Biochemist: The target is a cyanobacterial hydrogenase maturation protease. Its site poses a mixed chemical problem: a strand needs backbone hydrogen bonds, while the neighbouring helix sets greasy tryptophans among charged side chains.

The target sequence: MKTLVIGYGNTLRGDDGVGYRVAEAIETWDWANVEAYPCHQLTPDLAALLAEQDRVFFVDASQPQNPPSPLVLTRLDLKTAASPTFTGHHSTPMDLLILTQQLYGQSPLAYTLLLPTWAMGYGEDLSPIAERGMRQGLRWLQEWLLTSA

The starting minibinder: SFAEFIEALLDLKEKMKEKAIAEGDPNDDNQEPVIVEVTQKAAGEEALLKIKARPGQLFIEFDND

How do they meet?

Structural biologist: The binder's third strand pairs with that target strand, and its first helix lies against the target's Trp140 and Trp144. Both the structures and each verdict of stronger, weaker or unchanged binding are computed, not measured.

Biochemist: What does changing the binder's leucine 10 to phenylalanine do?

Structural biologist: It is predicted to stabilize the complex. From the first helix, leucine rests only against the target's Arg75, whereas phenylalanine also reaches Leu73, Thr74 and Tyr111. The broader ring probably fills that space better. This mutant becomes the working design.

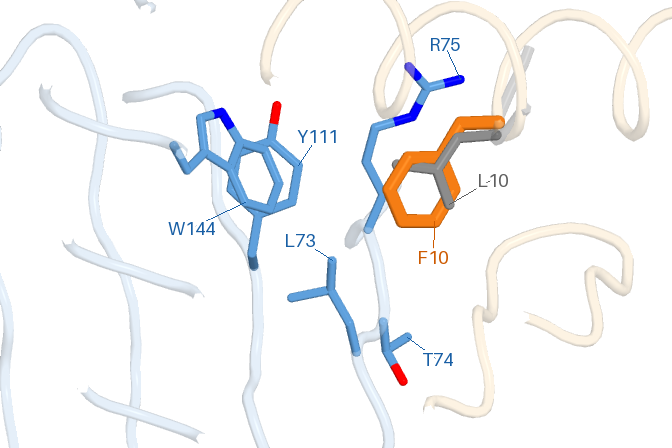
Leucine 10 to phenylalanine, with the old side chain gray, the new one orange, and target Leu73, Thr74, Arg75, Tyr111 and Trp144 blue. Dashes in these pictures mark polar contacts in a single prediction; the text counts only contacts that most of the models share.

Biochemist: What about phenylalanine 10 back to leucine, with glutamate 45 to lysine?

Structural biologist: That pair is predicted to destabilize the complex greatly. Leu10 loses the ring's contacts and only grazes target Thr147, while Lys45 gives up a faint contact with target Arg139. Repulsion between lysine and arginine may add to the cost, though that substitution is not isolated.

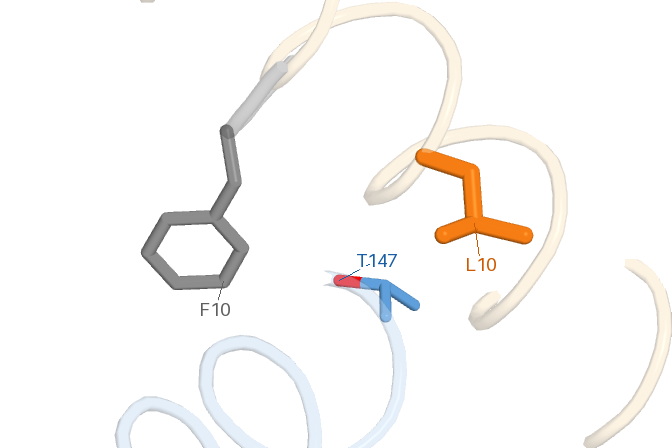
Phenylalanine 10 to leucine near target Thr147, with the old binder overlaid on the new pose.

Biochemist: And glutamate 14 to aspartate?

Structural biologist: Predicted stability is about unchanged. Glu14, on the first helix, sits near the target's like-charged Asp77; aspartate instead forms a salt bridge with target Arg75. That looks favorable, so the contacts don't explain the result. Glu14 stays.

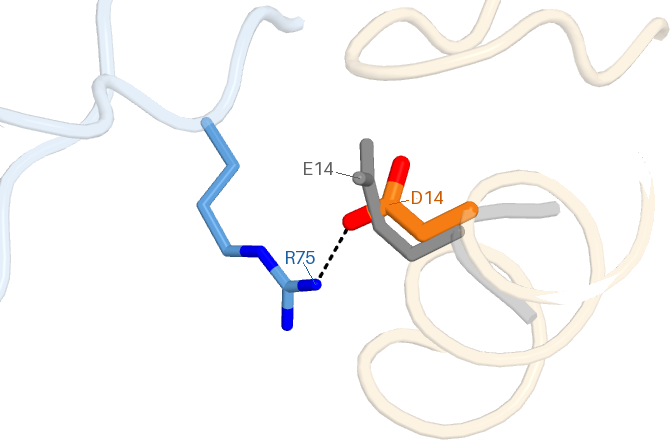
Glutamate 14 to aspartate beside target Arg75.

Biochemist: How does glutamine 57 to tryptophan fare?

Structural biologist: A large destabilization is predicted. Gln57, on the third strand, lies against target Thr74 and hydrogen-bonds to it. With tryptophan, the binder cannot be placed reliably. Perhaps the bulky ring disturbs the strand pairing.

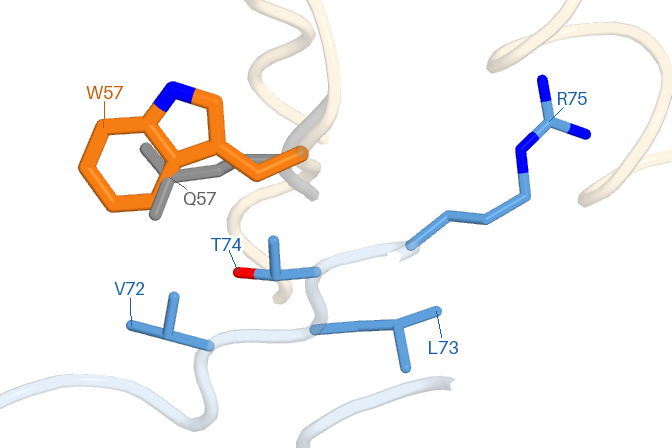
Glutamine 57 to tryptophan, with target Val72, Leu73, Thr74 and Arg75.

Biochemist: What about glutamate 45 to tryptophan?

Structural biologist: The complex is predicted to be about as stable as before. On the second strand, tryptophan leans against target Arg139, which glutamate only brushes. Aromatic rings often suit arginine, but this contact brings no evident gain, and the substitution is not kept.

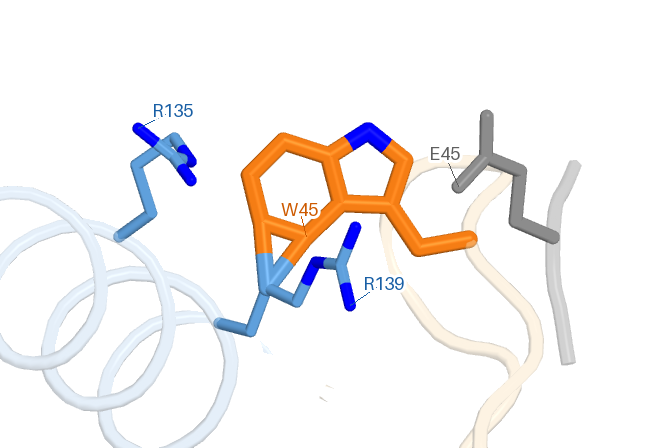
Glutamate 45 to tryptophan near target Arg135 and Arg139.

Biochemist: Suppose serine 1 goes to threonine and phenylalanine 62 to arginine?

Structural biologist: Together they are predicted to destabilize the complex strongly. Either residue at position 1 just skims target Thr147. Phe62, on the third strand, rests on target Leu71 and Gln136, while arginine hardly reaches Gln136. Replacing that nonpolar ring with a charge is a plausible but unisolated cause. New contacts from binder Gln40 and Glu61 do not compensate.

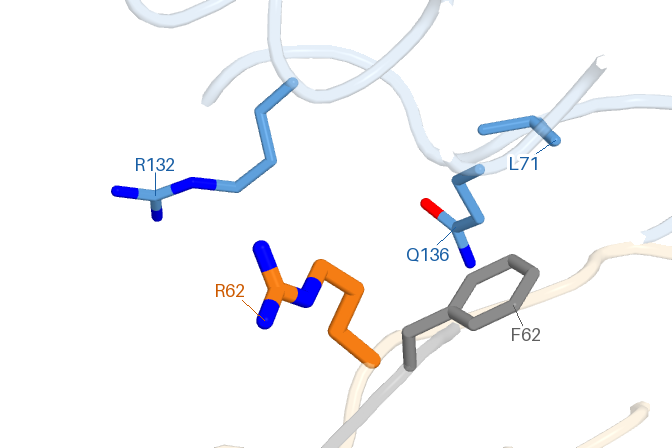
Phenylalanine 62 to arginine, with target Leu71, Arg132 and Gln136.

Biochemist: What happens with alanine 42 to leucine?

Structural biologist: It is predicted to stabilize the complex greatly. Alanine, on the first strand, scarcely meets the target helix. Leucine settles against its Arg139, Trp140 and Glu143, with a backbone hydrogen bond to Arg139. Binder Ala43 also engages that helix, although Gln40 and Ala3 lose contacts. The larger nonpolar side chain seems to seat this segment more closely. The working design now carries Phe10 and Leu42.

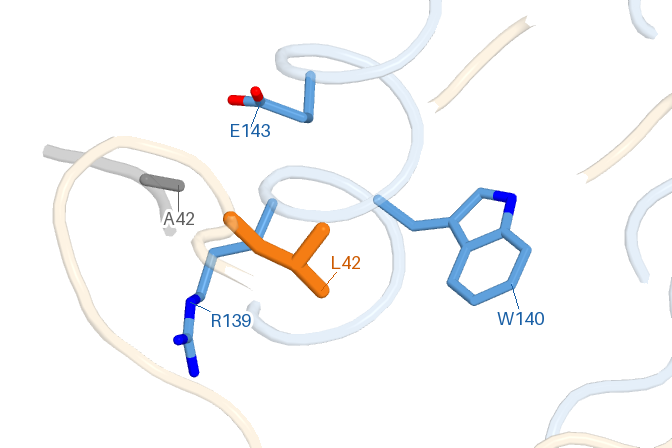
Alanine 42 to leucine beside target Arg139, Trp140 and Glu143.

Biochemist: And isoleucine 51 to threonine with glutamine 57 to methionine?

Structural biologist: This mutant is predicted to destabilize the complex severely, and it has no trustworthy pose. Ile51, on the second strand, normally touches target Trp140, and threonine offers less nonpolar surface. Methionine cannot reproduce glutamine's hydrogen bonding to target Thr74. Either loss could matter.

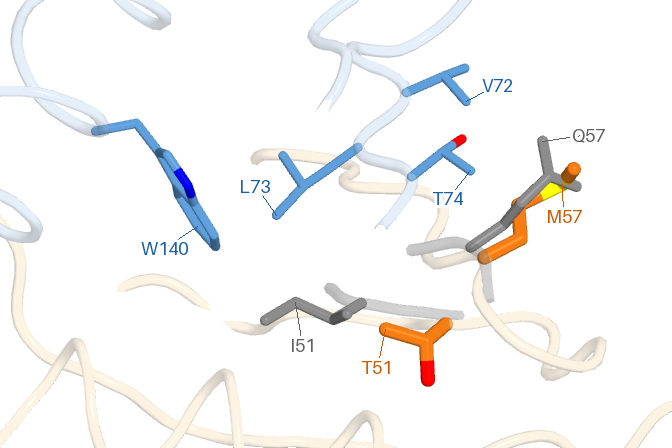
Isoleucine 51 to threonine and glutamine 57 to methionine, with target Val72, Leu73, Thr74 and Trp140.

Biochemist: What does isoleucine 60 to leucine do?

Structural biologist: It is predicted to destabilize the complex. This third-strand position keeps its backbone hydrogen bond with target Leu71 and its contact with Trp140, and adds packing against Leu71. However, binder Leu42 loses target Trp140, and binder Asp65 loses its hydrogen bond to target Gln136. The different branching may shift the surrounding fit.

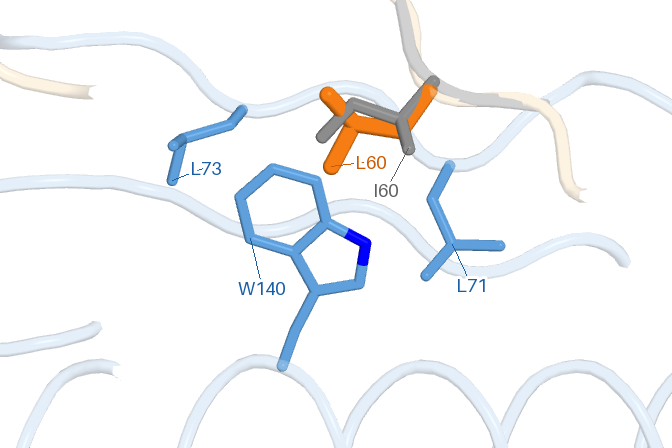
Isoleucine 60 to leucine among target Leu71, Leu73 and Trp140.

Biochemist: How about alanine 47 to tyrosine?

Structural biologist: Predicted stability holds about level, so Ala47 stays. From the second strand, tyrosine lies against target Arg139, which alanine only grazes. Meanwhile, binder Leu42 and Glu45 lose their backbone hydrogen bonds to that arginine, so gains and losses may cancel.

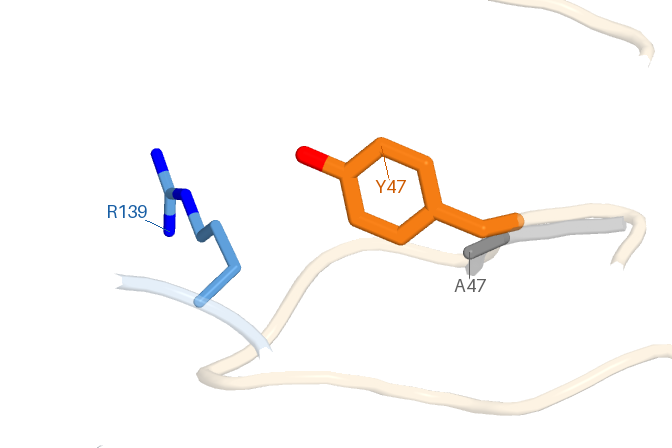
Alanine 47 to tyrosine beside target Arg139.

Biochemist: And phenylalanine 2 to asparagine with glutamate 46 to alanine?

Structural biologist: The prediction is a much less stable complex. Phe2, on the first helix, covers target Trp140, Glu143, Trp144 and Thr147; small, polar asparagine leaves both tryptophans. Ala46 loses only a faint contact with target Arg139. That suggests the missing ring matters more, though the substitutions are not separated.

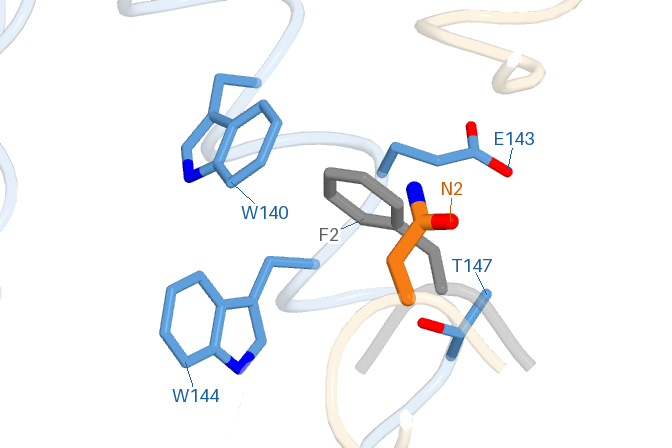
Phenylalanine 2 to asparagine, with target Trp140, Glu143, Trp144 and Thr147.

Biochemist: What about glutamate 45 to isoleucine?

Structural biologist: It is predicted to leave stability much the same, and is not adopted. Isoleucine keeps the backbone hydrogen bond to target Arg139, which needs no particular side chain, and adds packing there. Binder Leu42 loses its own bond to that arginine, possibly offsetting the gain.

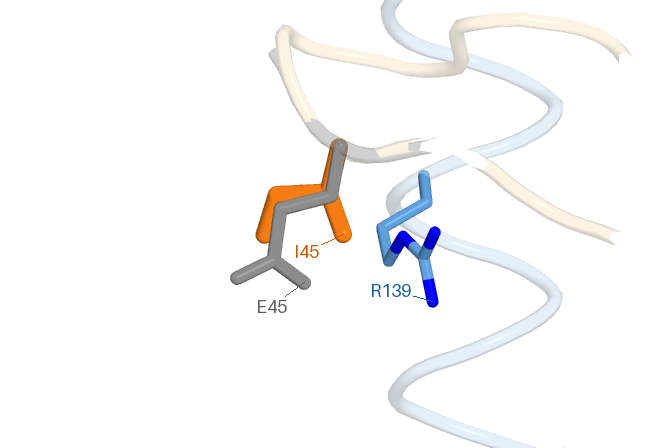
Glutamate 45 to isoleucine beside target Arg139.

Biochemist: What comes of aspartate 28 to proline with aspartate 63 to leucine?

Structural biologist: They are predicted to stabilize the complex, and both join the working design. These loop positions make no lasting target contact before or after, so contacts don't explain it. A stiffer loop or reduced negative charge might help, but neither substitution can take the credit alone.

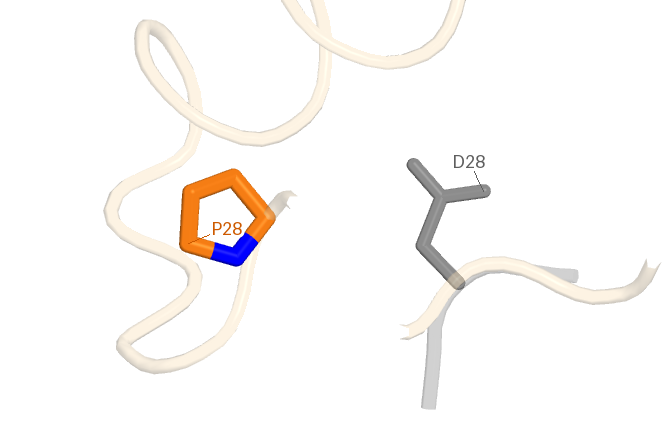
Aspartate 28 to proline, with the old binder overlaid on the new pose and no target residue close enough to draw.

Biochemist: And leucine 49 to methionine?

Structural biologist: No appreciable change in stability is predicted. Both side chains reach target Trp140 from the second strand, and their similar greasy character probably serves equally well. Binder Ile60 gains contact with target Leu71, while binder Glu45 loses a salt bridge to target Arg139. Leu49 stays.

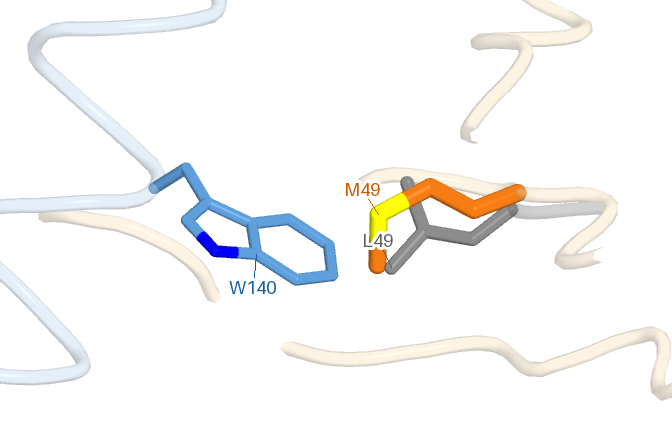
Leucine 49 to methionine beside target Trp140.

Biochemist: How does phenylalanine 2 to leucine fare alongside leucine 58 to tyrosine?

Structural biologist: The combination is predicted to destabilize the complex sharply. Leu2 retains the target tryptophans but loses Thr147, and binder Ala3 shifts from target Thr147 and Ser148 to Trp144. Tyr58 preserves the third strand's packing and backbone hydrogen bond with target Leu73. A looser helix tip may be responsible, but tyrosine's bulk cannot be excluded.

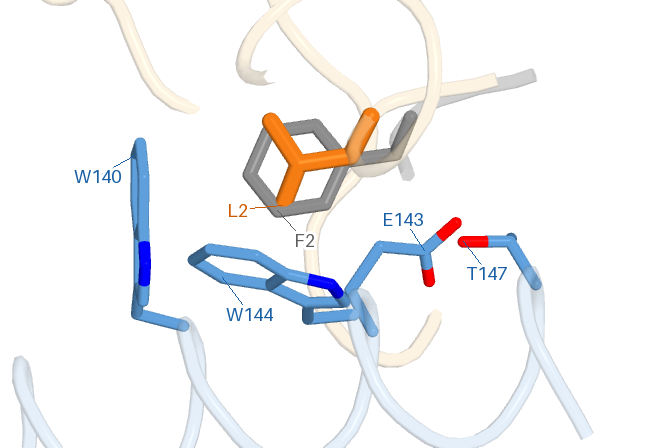
Phenylalanine 2 to leucine, with target Trp140, Glu143, Trp144 and Thr147.

Biochemist: What about alanine 43 to asparagine with glutamate 45 to aspartate?

Structural biologist: Predicted stability is roughly preserved, and neither is kept. Asn43, in a loop, adds a hydrogen bond to target Gln142 but leaves Arg139. The shorter Asp45 loses its salt bridge and backbone hydrogen bond to that arginine, and binder Leu42 and Glu46 lose their backbone bonds too. The contacts don't fully explain why this costs so little.

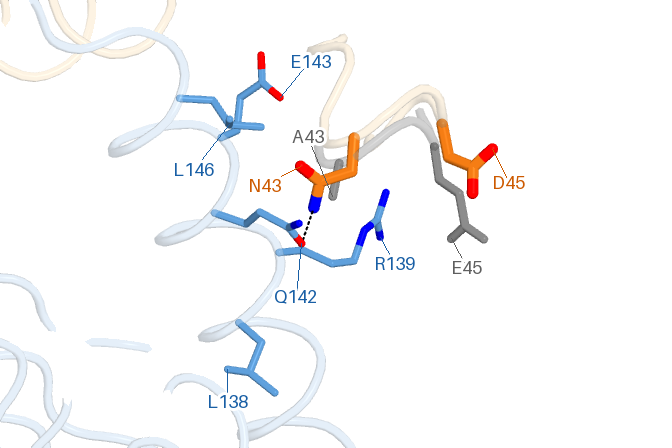
Alanine 43 to asparagine and glutamate 45 to aspartate near target Arg139, Gln142 and Glu143.

Biochemist: Which design ranks highest overall?

Structural biologist: The one with Phe10, Pro28, Leu42 and Leu63. Its interface is modelled with confidence, and its complex is predicted to be far more stable than the starting one.

Its sequence: SFAEFIEALFDLKEKMKEKAIAEGDPNPDNQEPVIVEVTQKLAGEEALLKIKARPGQLFIEFLND

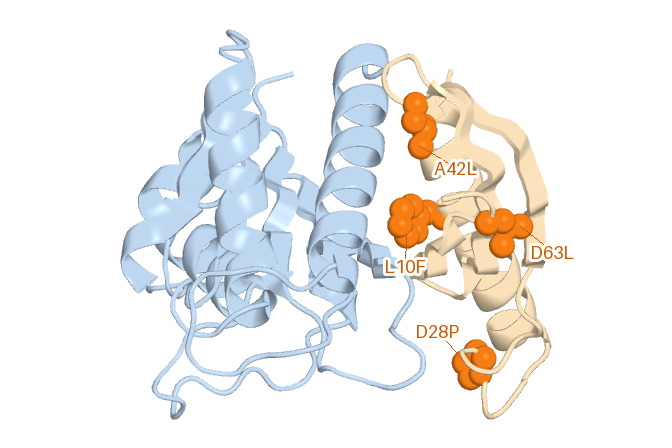
The whole final complex, with the target pale blue, the binder pale orange, and side chains that differ from the start as orange spheres.

Biochemist: So what does this target want from a binder?

Structural biologist: The predictions favor well-fitted nonpolar side chains around a paired strand. The clearest support is for binder Leu42 against the target helix and binder Phe10 against the target strand. Binder Phe2, Ile6, Leu49, Ile51 and Ile60 surround target Trp140; position 49 accepts methionine, but position 60 prefers isoleucine to leucine.

Binder Gly56, Leu58 and Ile60 supply the backbone pairing, Gln57 hydrogen-bonds to target Thr74, and binder Glu7 and Asp11 form salt bridges with target Arg75. Extra packing on target Arg139 from binder position 45 or 47 offers no predicted benefit.

The predictions argue against tryptophan at binder position 57. On the less certain evidence of paired substitutions, they also favor keeping the rings at 2 and 62, keeping 51 nonpolar, and avoiding a positive charge at 45.